Substitutions in a minibinder against a Rhodobacterales 2OG-Fe(II) oxygenase

The target is a 2OG-Fe(II) oxygenase superfamily protein from Rhodobacterales.

Target sequence: MGKPALHAMDDPLARVNVMEYRRGEALNWHFDRSEFTTTILLQAPEAGGLFEYRRDLRSPEDPNHEGVARLLRGEDPELRRIRLEPGALNIFRGRDTAHRVTPVEGDRPRLVAVFSYFDRPGVRMTPDEQRGFYGRAA

Starting binder sequence: DIVTYKIYLDVFKDDDGDLKLEITFKDDDDDEDSFTFKVEDNKTHVVKIDDGKITVEVSIFLVGDVVLVEIDLGDKTFFLLQN

Predicted structure:
């Protein structure tokens, strides 16, 4: 299976978004729309900002709401936590893998490049569609 | 542009005994958009926040005795439990 190129400046269907997480900022538990997600960590925070994930928690055929609920209650034994290092290339099945970024600690921001892809020619994210849930879950 | 939202969930029984979910989206300027739905398993509601600029799908699932809420923003689907 071929993948789109990871050179965002050379590929009009792919974009590189650099996301900054400052003290107290996080990204809540979620799945991505795209089957695969690629990130490159550009700068690690002093503490926190860990990548937590649970592979194969759902599939197109099985949303697995009971499994999702168990994960959210902290009861999933297959949860993994990774402290990524600067330069780390992280590739995962974001559609089927639940994942989050824990709150950043300290004054050094977490910087990450995230590659976004579109499946059809002519489909682009507009500025009004580039939104995420940054910060703490209530 | 990136806008951060905090999301608050409140599940309660109204005066008639019906189970309701209130979801509140609060942005960085403390502006809020709130919506209340009857809790029904496997029901999806479409709402708009930020003066209609953002469409959000809120799906409600009953999982045992808890309420699982999925919030779909198009590129990501977030999920929360009622607390």

All structures and effects described here are computed, not measured, with each effect resting on a model's assessment of the predicted interface.

Variant 1. The binder substitution K76→S weakens predicted binding. In the parent sequence, K76 lies on the binder's seventh strand, where it rests against target H30 and forms a salt bridge with target D32. The variant cannot be placed on the target with confidence. Serine is short and uncharged, so it probably can neither cover the histidine nor pair with the carboxylate. K76 is retained.

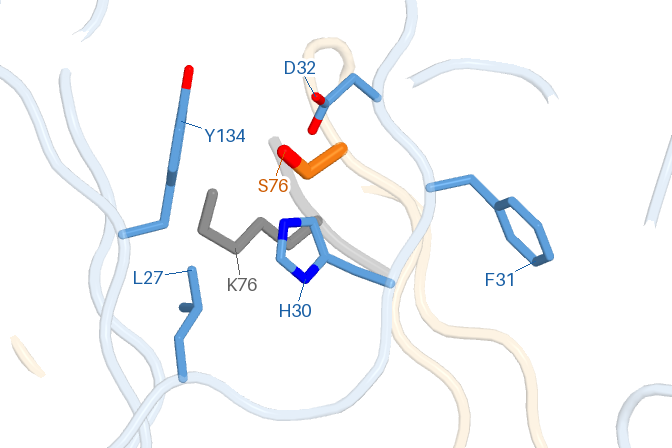
Binder K76→S near target L27, H30, F31 and D32, with the old side chain in gray, the new one in orange and target residues in blue. These views use one predicted model apiece and draw its polar contacts as dashes; the text counts only contacts that most of the models share.

Variant 2. With L68→A, predicted affinity decreases sharply. Binder L68 projects from the sixth strand onto H65 and V68 of a target helix. No reliable complex emerges with alanine, whose single methyl group presumably leaves a gap in this nonpolar contact. The leucine stays.

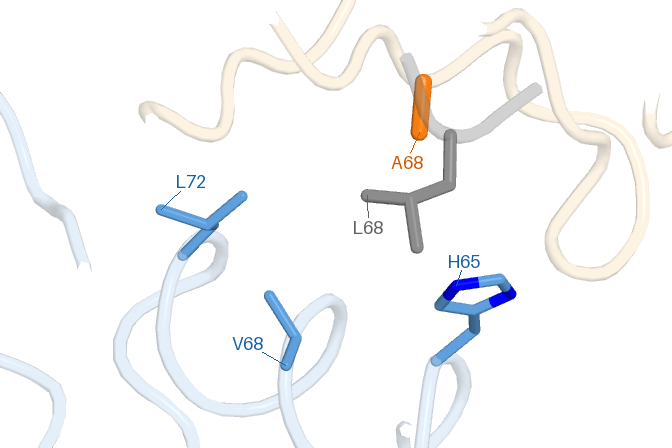
Binder L68→A beside target H65, V68 and L72.

Variant 3. E70→D, also on the sixth strand, makes predicted binding much weaker. Binder E70 has no consistent contact with the target in the parent sequence, yet shortening it by one methylene leaves the binder's position uncertain. The contacts do not explain this result, and the substitution is dropped.

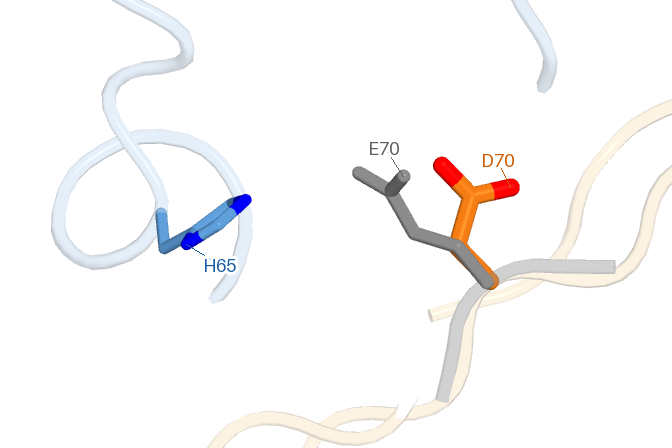
Binder E70→D near target H65, with the variant superimposed on the parent's pose.

Variant 4. Predicted affinity falls steeply with F78→I. From the seventh strand, the ring of binder F78 touches four target residues: L27, N28, H30 and F133. The isoleucine variant has no well-defined binding mode. Since both side chains are hydrophobic, the difference probably lies in the broad, flat face of phenylalanine, which can span several neighbors at once. F78 is kept.

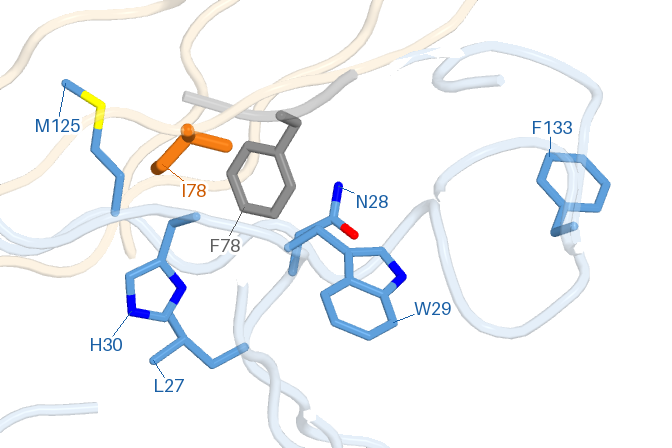
Binder F78→I among target L27, N28, W29, H30 and F133.

Variant 5. F61→Y leaves predicted binding essentially unchanged. Binder residue 61, on the fifth strand, lies against target H65 with either side chain. The shared aromatic ring appears to supply the contact, and the added hydroxyl finds no new partner. The parent sequence keeps phenylalanine.

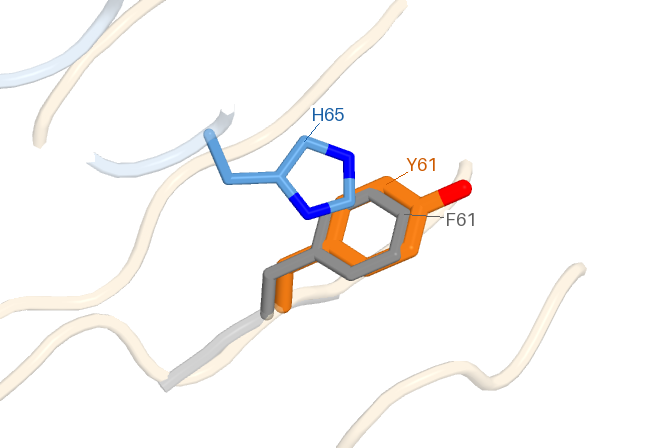
Binder F61→Y next to target H65.

Variant 6. A large decrease in predicted affinity follows F79→T. Binder F79, on the seventh strand, makes a backbone hydrogen bond with target W29 and sets its ring against target F31 and V68. With threonine, the modelled arrangement is unreliable. A small, partly polar side chain is likely to fill this hydrophobic site poorly, and it is not adopted.

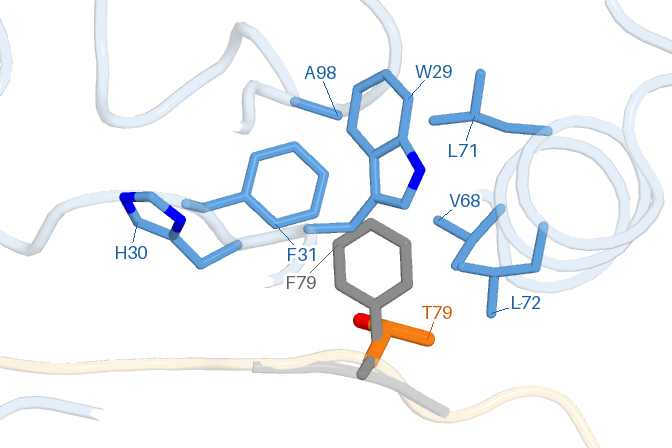
Binder F79→T near target W29, F31, V68 and L72, with the variant overlaid on the parent's pose.

Variant 7. With F79→L, predicted affinity increases. Leucine preserves the backbone hydrogen bond with target W29 and the contacts with F31 and V68, and it adds packing against target W29, H30 and L72. Taken with the threonine result, this suggests that the site needs substantial nonpolar bulk but accommodates a flexible aliphatic group more closely than a rigid ring. This variant becomes the parent sequence.

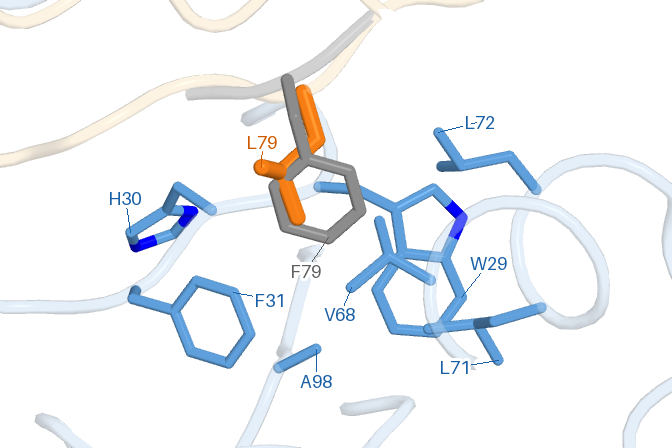
Binder F79→L among target W29, H30, F31, V68 and L72.

Variant 8. I2→R strengthens predicted binding. Binder I2, in the N-terminal loop, has no lasting contact with the target, whereas arginine forms a salt bridge with target E25 and lies against target R22. Binder K76 also picks up a contact with target L27. The approach to R22 brings two positive charges together, but the ion pair and added packing apparently outweigh the repulsion. R2 is carried forward.

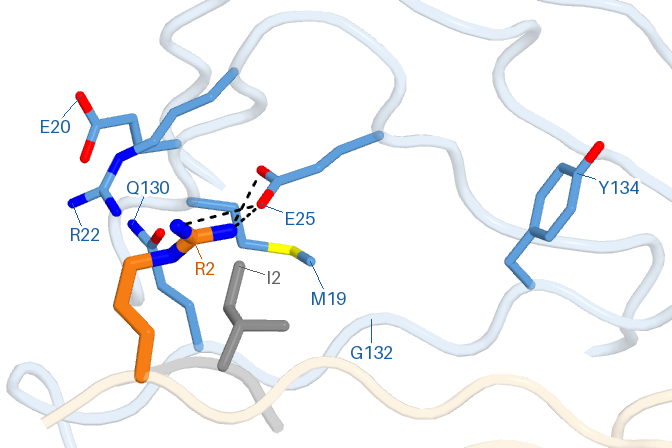
Binder I2→R near target M19, E20, R22 and E25.

Variant 9. Predicted binding is far weaker with F78→M. The binder adopts a different pose, in which methionine only grazes target F31, R58 and H65 and makes none of phenylalanine's contacts with L27, N28, H30 and F133. Like isoleucine, methionine offers hydrophobicity without a ring, which supports the inference that aromatic shape helps seat the binder. F78 remains.

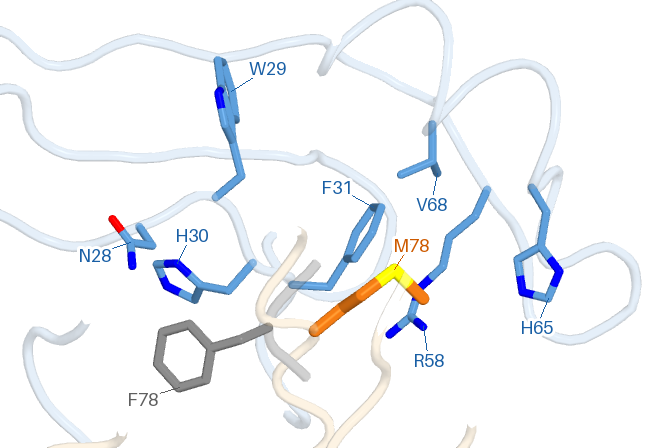
Binder F78→M with target residues including H30, F31, R58 and H65.

Variant 10. L68→I greatly decreases predicted affinity. The parent's leucine meets target H65 and V68, while its isomer yields no dependable model of the complex. Isoleucine branches one carbon nearer the backbone and so distributes the same volume differently. Together with the alanine result, this implies that both reach and shape matter here. The parent sequence is unchanged.

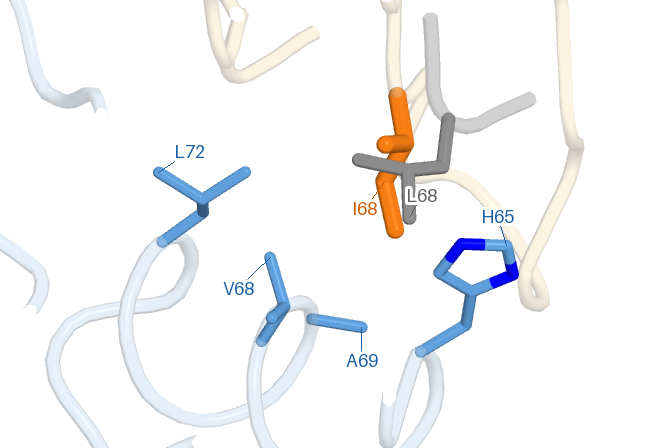
Binder L68→I beside target H65, V68, A69 and L72.

Variant 11. The pair K6→D/K76→R gives stronger predicted binding. On the binder's first strand, K6 rests on target Y134, whereas D6 only brushes Y134, G135 and R136. In this parent sequence, K76 touches target L27 and H30 without a salt bridge; R76 keeps both contacts, adds M19 and pairs with D32. The broad guanidinium group is a plausible source of the gain, but neither substitution is tested alone, so the credit cannot be assigned. Both are carried forward.

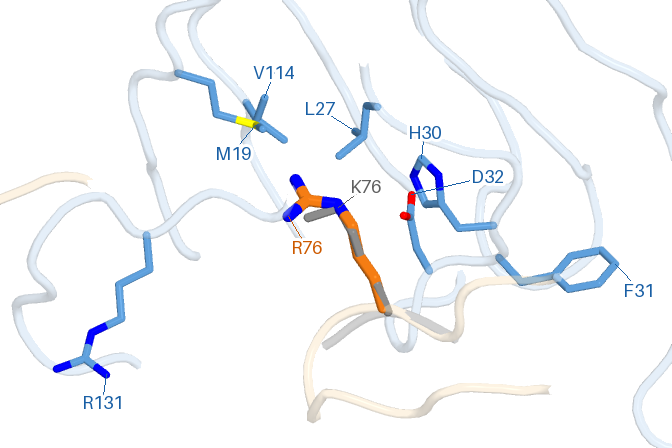
Binder K76→R among target M19, L27, H30, F31 and D32.

Variant 12. Predicted affinity decreases with R2→W. Tryptophan gives up the salt bridge with target E25 and the contact with R22, settling instead against target N17, M19, R131 and G132. Elsewhere, binder I54 gains a contact with target R131, and a hydrogen bond that the parent sequence now makes from binder E70 to target H65 disappears. The new packing seems not to repay the lost polar interactions, so R2 stays.

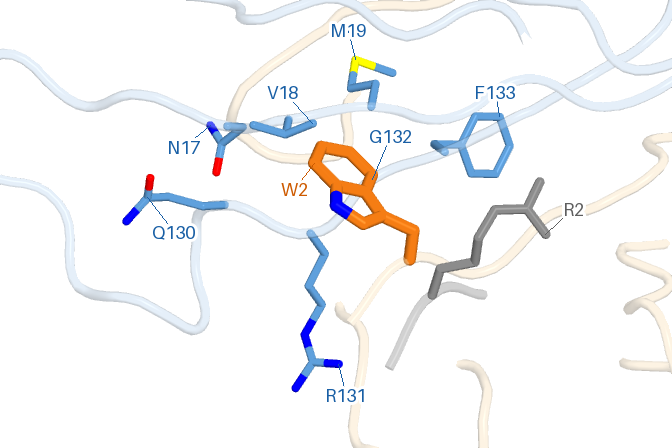
Binder R2→W near target N17, M19, R131 and G132.

Variant 13. F78→P produces much weaker predicted binding. The parent's ring bridges target L27, N28, H30 and F133, but the proline variant finds no convincing position on the target. Proline removes the aromatic surface and lacks a backbone NH. It may therefore also distort the strand on which binder T77 and L79 hydrogen-bond to the target backbone. The substitution is discarded.

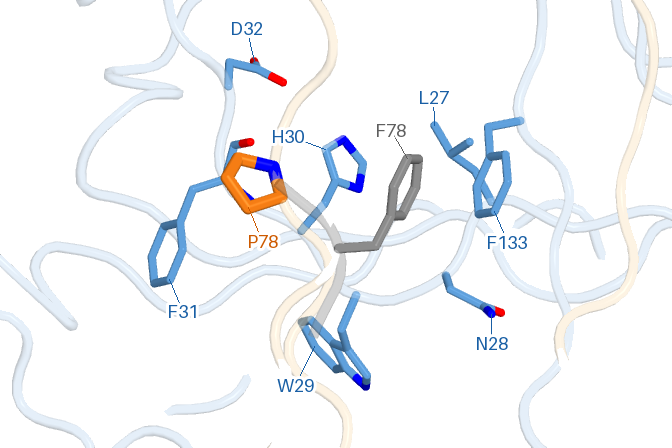
Binder F78→P near target L27, N28, H30 and F133, with the variant superimposed on the parent's pose.

Variant 14. Predicted affinity holds about level with T36→I. This position is on the binder's third strand, and neither side chain engages the target consistently. The hydrogen bond between binder E70 and target H65 is lost without evident cost, which suggests that this bond alone contributes little. T36 is retained.

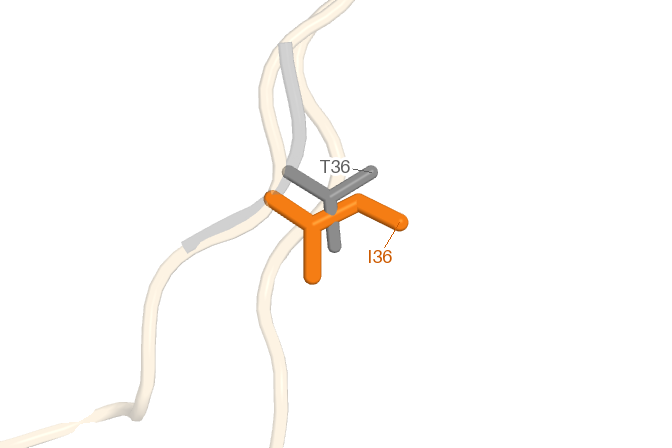
Binder T36→I, with no target residue close enough to be drawn.

Variant 15. V3→I makes no appreciable difference to predicted binding. In the binder's N-terminal loop, valine skims target G132, and isoleucine skims both R131 and G132. Contacts this light probably bury too little surface for one extra carbon to matter. The parent sequence keeps valine.

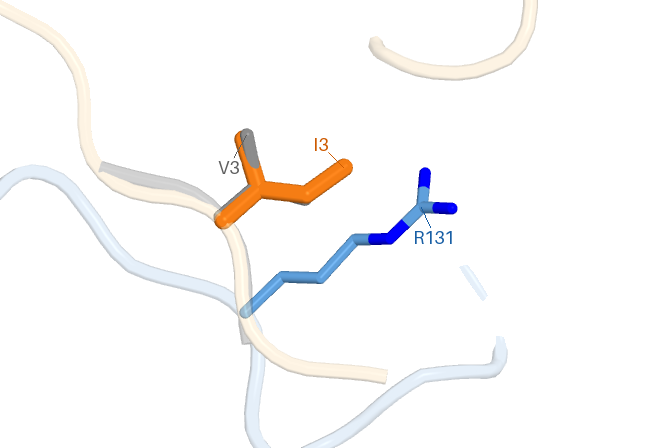
Binder V3→I near target R131.

Variant 16. With T4→F/R76→L, predicted binding is weaker. The pose shifts, and binder F4, in the N-terminal loop, adds target E25 and R136 to threonine's contact with Y134. Binder L76 touches target H30 and D32 but loses M19, L27 and the salt bridge. Placing a nonpolar group beside the carboxylate is a likely cost, in keeping with the effect of uncharged serine, although the two substitutions cannot be separated. Neither is kept.

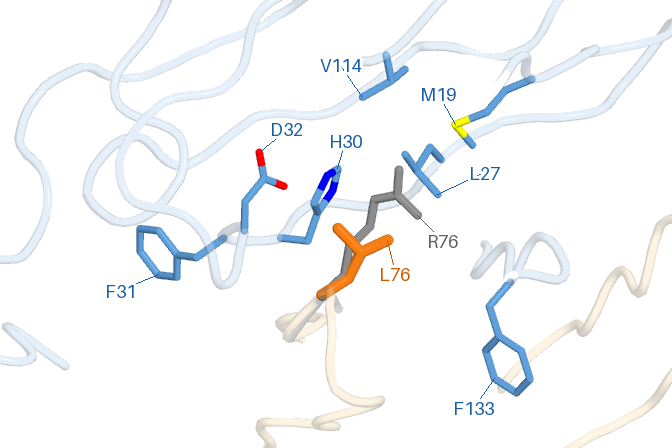
Binder R76→L among target M19, L27, H30 and D32.

Variant 17. G74→D has little effect on predicted affinity. Binder G74, in the loop before the seventh strand, makes only glancing contact with target R33. In a shifted pose, aspartate lies against target R131 but forms no salt bridge. The added contact may be offset by the loss of glycine's backbone freedom. G74 stays.

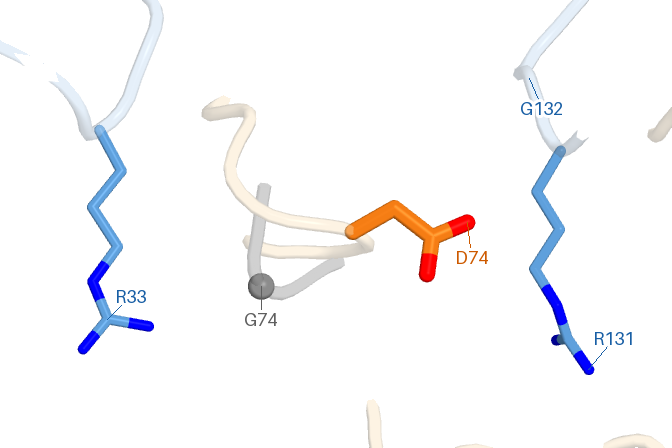
Binder G74→D near target R33, R131 and G132.

The best design overall is variant 11, which carries I2→R/K6→D/K76→R/F79→L. Its predicted binding is far stronger than that of the starting binder, and its interface is modelled with confidence.

Final binder sequence: DRVTYDIYLDVFKDDDGDLKLEITFKDDDDDEDSFTFKVEDNKTHVVKIDDGKITVEVSIFLVGDVVLVEIDLGDRTFLLLQN

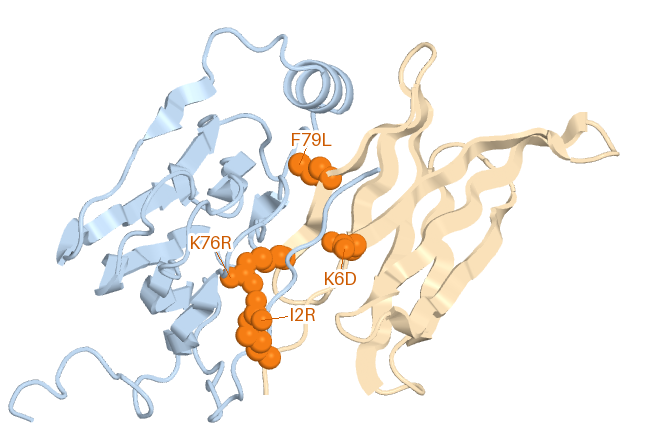
The whole final complex, with the target in pale blue, the binder in pale orange and the side chains that differ from the start as orange spheres.

Against this target, the predictions favor a binder strand that pairs with the target backbone, here through hydrogen bonds from binder D75, T77 and L79 to target R33, F31 and W29, respectively. The side chains along this strand have distinct requirements. Position 76 favors a long, positively charged residue that can cover target H30 and reach D32. Position 78 favors phenylalanine, spanning target L27, N28, H30 and F133. Position 79 favors leucine over phenylalanine for the hydrophobic site formed by target W29, F31, V68 and L72.

Facing the target helix, the predictions favor leucine at binder position 68 and glutamate at 70, although the reason for the latter is unclear, and they accept either phenylalanine or tyrosine at 61. Binder V63 and L81 also meet this helix, while Y5, I7 and L73 surround target F133, but these positions are untested. At the edge of the interface, arginine is favored at binder position 2, within reach of target E25.

The changes to avoid, by these predictions, are removing the ring at binder position 78, placing a small polar residue at 79, shrinking or rebranching 68, shortening 70, and giving up the positive charge at 2 or 76. The substitutions tried at positions 3, 36 and 74, where target contact is light or absent, bring no predicted gain.